# Changing a nanobody against a DUF4258 domain-containing protein

How can a binder cover greasy side chains while accommodating the charged ones beside them? That is the problem at this largely helical site on a DUF4258 domain-containing protein from Pseudomonadota.

Target sequence: MFDLPMTHHATRRLQQRGIPEDVLPLLMRYGAHEYDKRGARVVYLTHKSRQRLRRMLGAETYGRLEPALDVYAVVDTDGAVVTVGHRTHRINRN

Starting nanobody: EVQLVESGGGLVQAGGSLRLSCAASGSISILNLLGWYRQAPGKQRVVVASIILKFVKVYSNSVKGRFTISRDNAKNTVYLQMNSLKPEDTAVYYCWLRNEGLRDYWGQGTQVTVSS

All structures and binding effects here are computed, not measured. Numbering is sequential along each chain rather than by an antibody scheme. Each candidate alters the binder in the best design so far, and its changes are kept only if it improves on that design.

## Leu31→Ser and Leu33→Ile

Q: In CDR1, Leu31 rests against target Pro25, Leu26 and Arg29, and Leu33 against target Leu57. With Leu31→Ser and Leu33→Ile, is predicted binding tighter or looser?

A: Much looser. Ser31 only grazes the target, Ile33 meets target Met56 and Leu57, and the binder shifts, losing its backbone hydrogen bond from Lys54 to target Asp22. Lost hydrophobic cover is a plausible cause, though neither change is isolated.

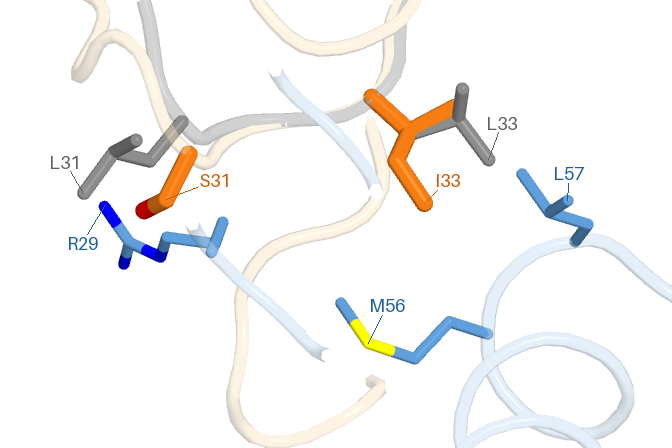
Leu31→Ser and Leu33→Ile near target Arg29, Met56 and Leu57, with the old binder overlaid on the new pose (old side chains gray, new orange, target residues blue). Each close-up shows one of several predicted models, with close polar atoms joined by dashes; only those that persist from model to model count as bonds in the text.

## Gly101→Tyr

Q: Gly101, in CDR3, has no steady target contact. Would Gly101→Tyr be predicted to bind less well?

A: No, about as well, so glycine stays. The tyrosine also finds no lasting partner, which probably explains the indifference.

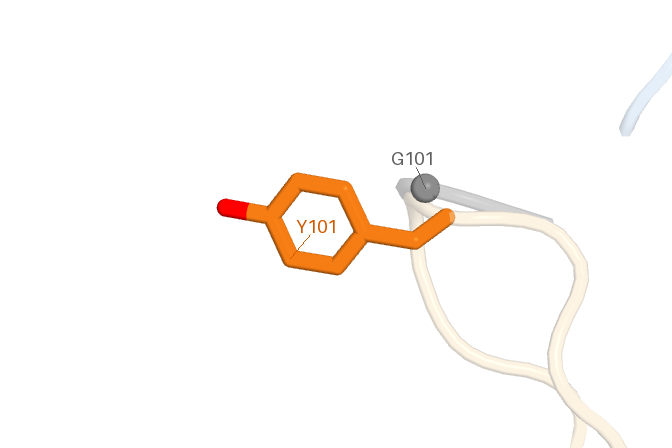
Gly101→Tyr, with no target residue close enough to draw.

## Lys57→Tyr

Q: Lys57, in CDR2, just brushes target Arg64. Any predicted binding penalty from Lys57→Tyr?

A: Yes, a large one. Tyrosine brushes the same arginine, and binder Glu100 gains contact with target Met56. These contacts do not explain the loss.

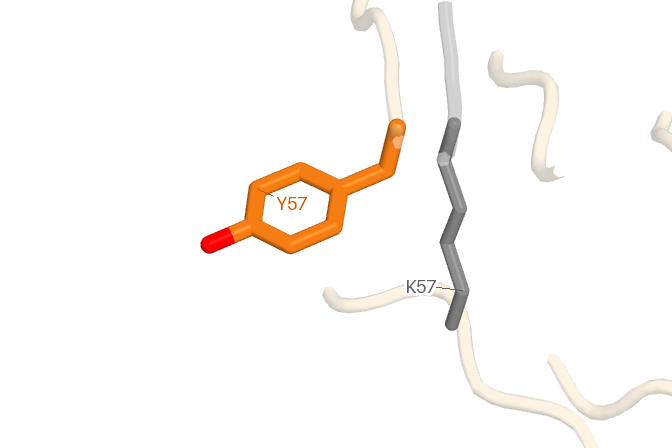
Lys57→Tyr, with no target residue close enough to draw.

## Val56→Leu

Q: Val56, in CDR2, lies against target Arg64 and Leu65. Would swapping in Val56→Leu be a predicted upgrade?

A: No, a steep downgrade. The complex cannot be modelled with confidence. Leucine is longer than valine and may not fit here.

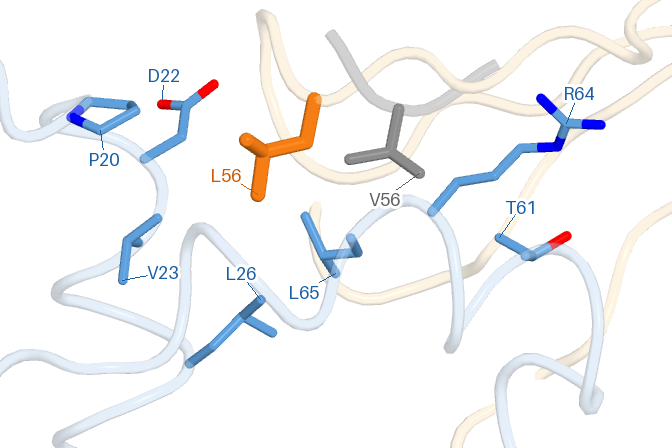
Val56→Leu with target Pro20, Asp22, Val23, Leu26, Thr61, Arg64 and Leu65.

## Leu31→Tyr

Q: Leu31 covers target Pro25, Leu26 and Arg29. Would you expect Leu31→Tyr to loosen the binder's hold?

A: Yes, the modelled hold loosens. Tyr31 makes no steady contact, and the binder shifts, separating its Ile30 from target Phe2 and its Phe55 from target Pro20. The ring may suit this patch less well than leucine's flexible branch.

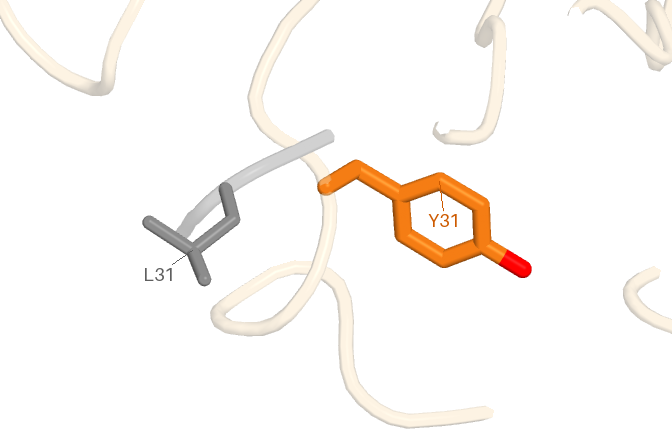
Leu31→Tyr, with the old binder overlaid on the new pose and no target residue close enough to draw.

## Asn99→Ile

Q: Asn99, in CDR3, grazes target Met56. Is the Asn99→Ile variant predicted to bind more tightly or more loosely?

A: More tightly, and it becomes the best design so far. Ile99 has no steady target contact, but neighboring Glu100 gains a hydrogen bond to target Tyr30, a salt bridge to Arg52 and contact with Met56, which binder Leu102 lets go. The benefit seems indirect, perhaps through the loop's shape.

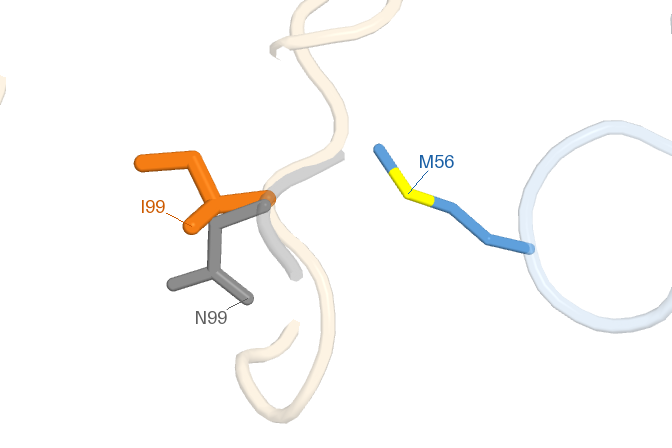
Asn99→Ile beside target Met56.

## Ile30→Ser and Leu53→Phe

Q: Ile30 (CDR1) touches target Phe2, Asp22 and Pro25, while Leu53 (CDR2) touches target Asp22 and Leu26. Would Ile30→Ser with Leu53→Phe be predicted to bind less well?

A: Yes, far less well, and no reliable pose emerges. Serine may give up hydrophobic contact or phenylalanine may crowd the site; their effects cannot be separated.

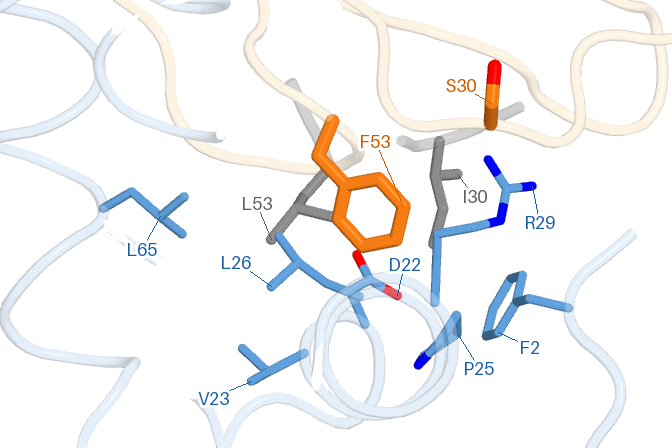
Ile30→Ser and Leu53→Phe overlaid on the earlier pose, with target Phe2, Asp22, Val23, Pro25, Leu26, Arg29 and Leu65.

## Lys57→Tyr and Glu100→Phe

Q: Lys57 skims target Arg64, while Glu100 engages target Tyr30, Arg52 and Met56. Any predicted penalty from Lys57→Tyr plus Glu100→Phe?

A: Yes, a heavy one, with the binder's placement uncertain. Phenylalanine cannot replace glutamate's salt bridge or hydrogen bond, but Lys57→Tyr already fares badly alone, so the blame cannot be pinned on position 100.

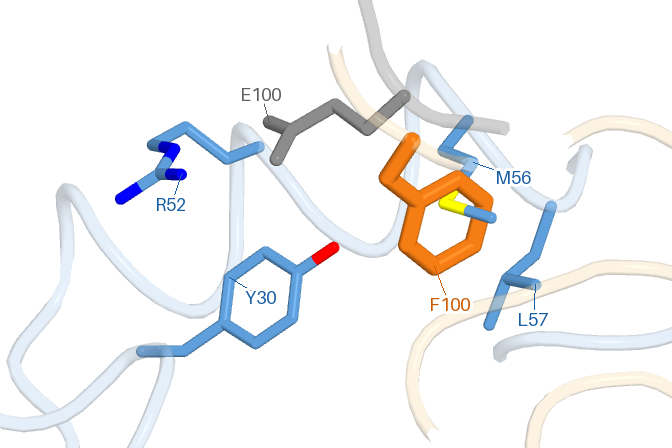
Glu100→Phe overlaid on the earlier pose, with target Tyr30, Arg52, Met56 and Leu57.

## Phe55→Ile

Q: Phe55, in CDR2, sits against target Pro20, Val23 and Ala68. Would Phe55→Ile be an upgrade for predicted binding?

A: No, a major downgrade. Isoleucine touches target Pro20 and Asp22 but misses Val23 and Ala68, suggesting that it cannot span this patch as a ring does.

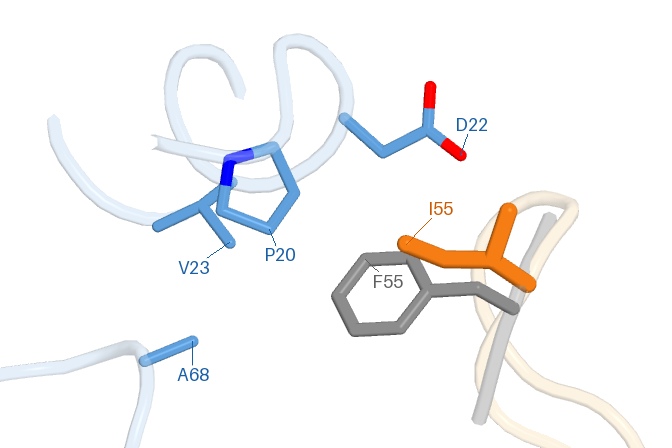
Phe55→Ile with target Pro20, Asp22, Val23 and Ala68.

## Ile52→Ser

Q: Ile52, in CDR2, leans on target Leu57. Would you expect Ile52→Ser to loosen the hold?

A: Yes, the predicted hold loosens sharply, leaving no trustworthy pose. A small, polar serine probably leaves the target's leucine poorly covered.

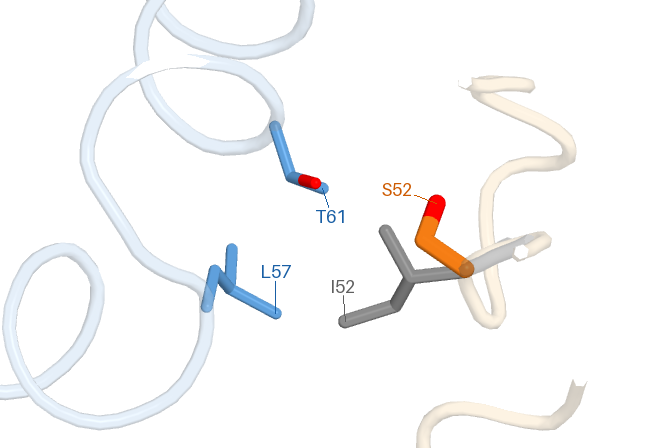
Ile52→Ser overlaid on the earlier pose, with target Leu57 and Thr61.

## Val56→Trp

Q: Val56 nestles against target Arg64 and Leu65. Does Val56→Trp give tighter or looser predicted binding?

A: Much looser. Trp56 hydrogen-bonds to target Asp22 and touches Val23, Leu65 and Ala68, but binder Phe55 loses target Pro20 and Val23. The newcomer appears to displace its neighbor. As with leucine, extra bulk here seems costly.

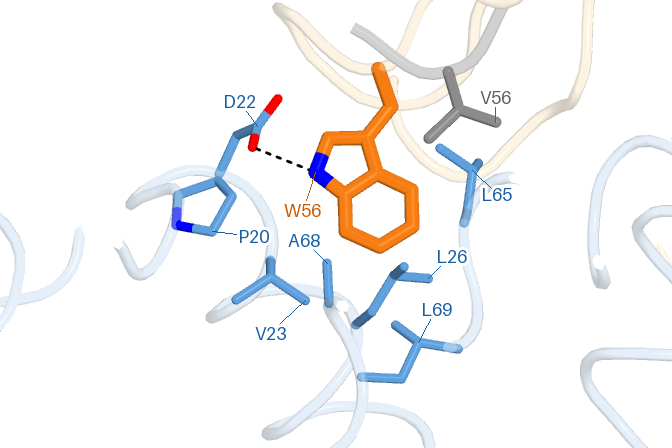
Val56→Trp with target Pro20, Asp22, Val23, Leu26, Leu65, Ala68 and Leu69.

## Ile30→Phe and Val58→Ile

Q: Ile30 contacts target Phe2, Asp22 and Pro25, and Val58 (CDR2) contacts target Glu60 and Thr61. Would Ile30→Phe with Val58→Ile be predicted to bind less well?

A: Yes, by a wide margin. Phe30 keeps only target Phe2, while Ile58 adds target Arg64. The lost packing at position 30 may matter, but either change could be responsible.

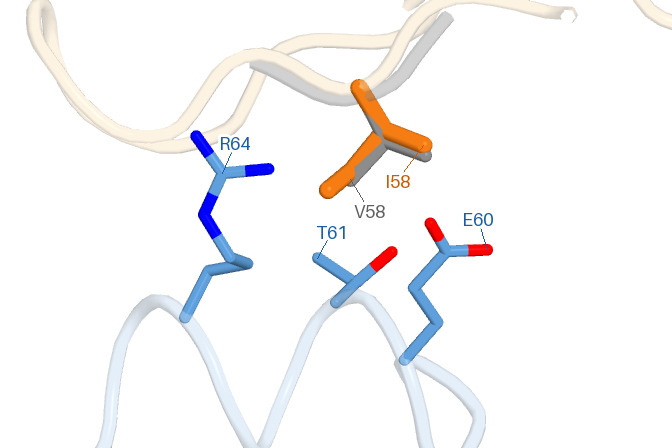
Val58→Ile with target Glu60, Thr61 and Arg64.

## Phe55→Leu

Q: Phe55 spans target Pro20, Val23 and Ala68. Any predicted penalty from Phe55→Leu?

A: Yes, a large one. Leucine only skims target Pro20 and Asp22, and a new backbone hydrogen bond between binder Lys57 and target Arg64 does not compensate. Being hydrophobic is apparently not enough here.

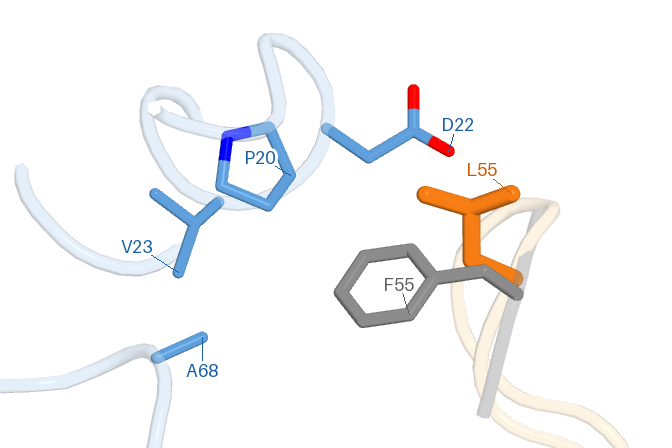
Phe55→Leu with target Pro20, Asp22, Val23 and Ala68.

## Phe55→Trp

Q: Suppose Phe55, on that same patch of target Pro20, Val23 and Ala68, undergoes Phe55→Trp. Would that be a predicted upgrade?

A: Yes, an upgrade, and it is carried forward. Trp55 lies against target Pro20, Leu65 and Ala68 and hydrogen-bonds to Asp22. Its broad ring with an NH donor likely suits a greasy patch bordered by an acid.

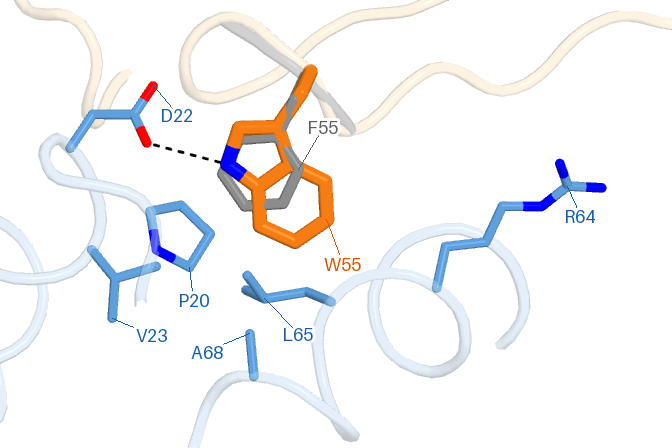
Phe55→Trp with target Pro20, Asp22, Val23, Arg64, Leu65 and Ala68.

## Leu31→Phe

Q: Leu31 still meets target Pro25, Leu26 and Arg29. Would you expect Leu31→Phe to loosen the hold?

A: Yes, the computed hold loosens greatly. Phe31 touches the same residues, so the contacts offer no explanation. As with tyrosine, a rigid ring may be the wrong shape.

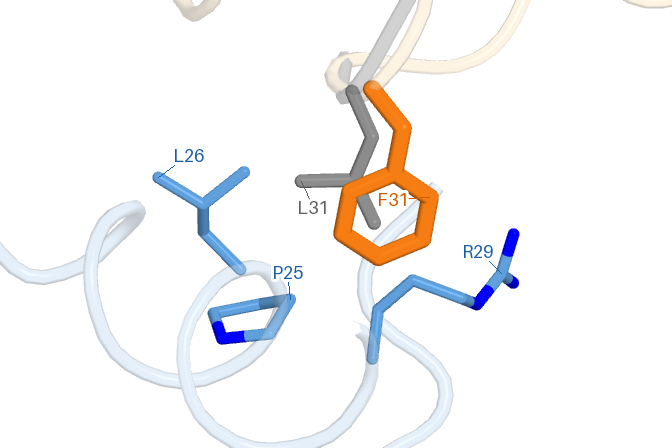
Leu31→Phe with target Pro25, Leu26 and Arg29.

## Ile52→Phe and Arg98→Asn

Q: Ile52 touches target Leu57, while Arg98 (CDR3) rests on target Met56 and hydrogen-bonds to its backbone. With Ile52→Phe and Arg98→Asn, is predicted binding tighter or looser?

A: Tighter, and both changes are kept. Phe52 reaches target Leu26, Leu57 and Leu65, while Asn98 only grazes Met56. Binder Glu100 gains a salt bridge to target Arg29 but loses its packing against Tyr30. Better filling of the leucine cluster is a plausible reason, although neither change is tested alone.

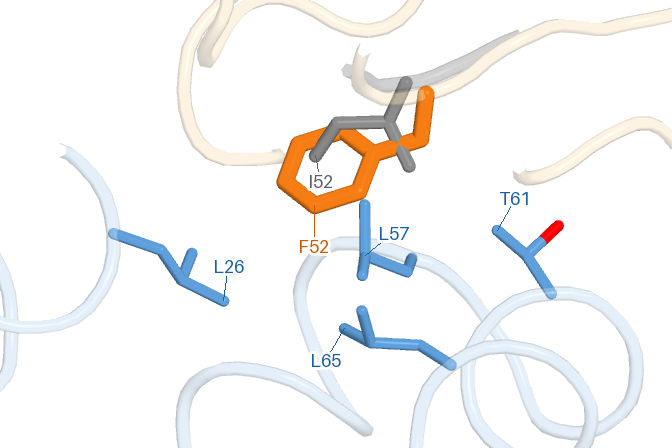
Ile52→Phe with target Leu26, Leu57, Thr61 and Leu65.

## The resulting design

The overall best carries Ile52→Phe, Phe55→Trp, Arg98→Asn and Asn99→Ile. It is predicted to bind far better than the starting nanobody, with a confidently modelled interface.

Final sequence: EVQLVESGGGLVQAGGSLRLSCAASGSISILNLLGWYRQAPGKQRVVVASIFLKWVKVYSNSVKGRFTISRDNAKNTVYLQMNSLKPEDTAVYYCWLNIEGLRDYWGQGTQVTVSS

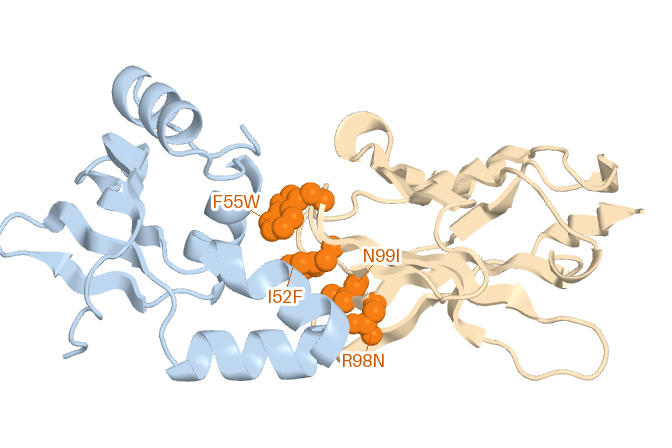
The whole final complex, with the target pale blue, the binder pale orange and side chains that differ from the start as orange spheres.

## What this target wants

The predictions favor a hydrophobic core centered on CDR2. Binder position 55 prefers a large aromatic, ideally tryptophan, which can also bond to target Asp22. Position 52 favors a sizable hydrophobe facing the target's leucines, with phenylalanine doing well alongside Asn98. Valine suits position 56 and leucine position 31.

Around that core, the favored design keeps Ile30, Leu33, Leu53 and Val58, though none is tested singly, and the backbone bond from Lys54 to target Asp22. In CDR3, Ile99 appears to help Glu100, whose negative charge pairs with target Arg29 and Arg52.

The predictions argue against rings at binder position 31, serine at 52, smaller aliphatic side chains at 55, extra bulk at 56 and tyrosine at 57.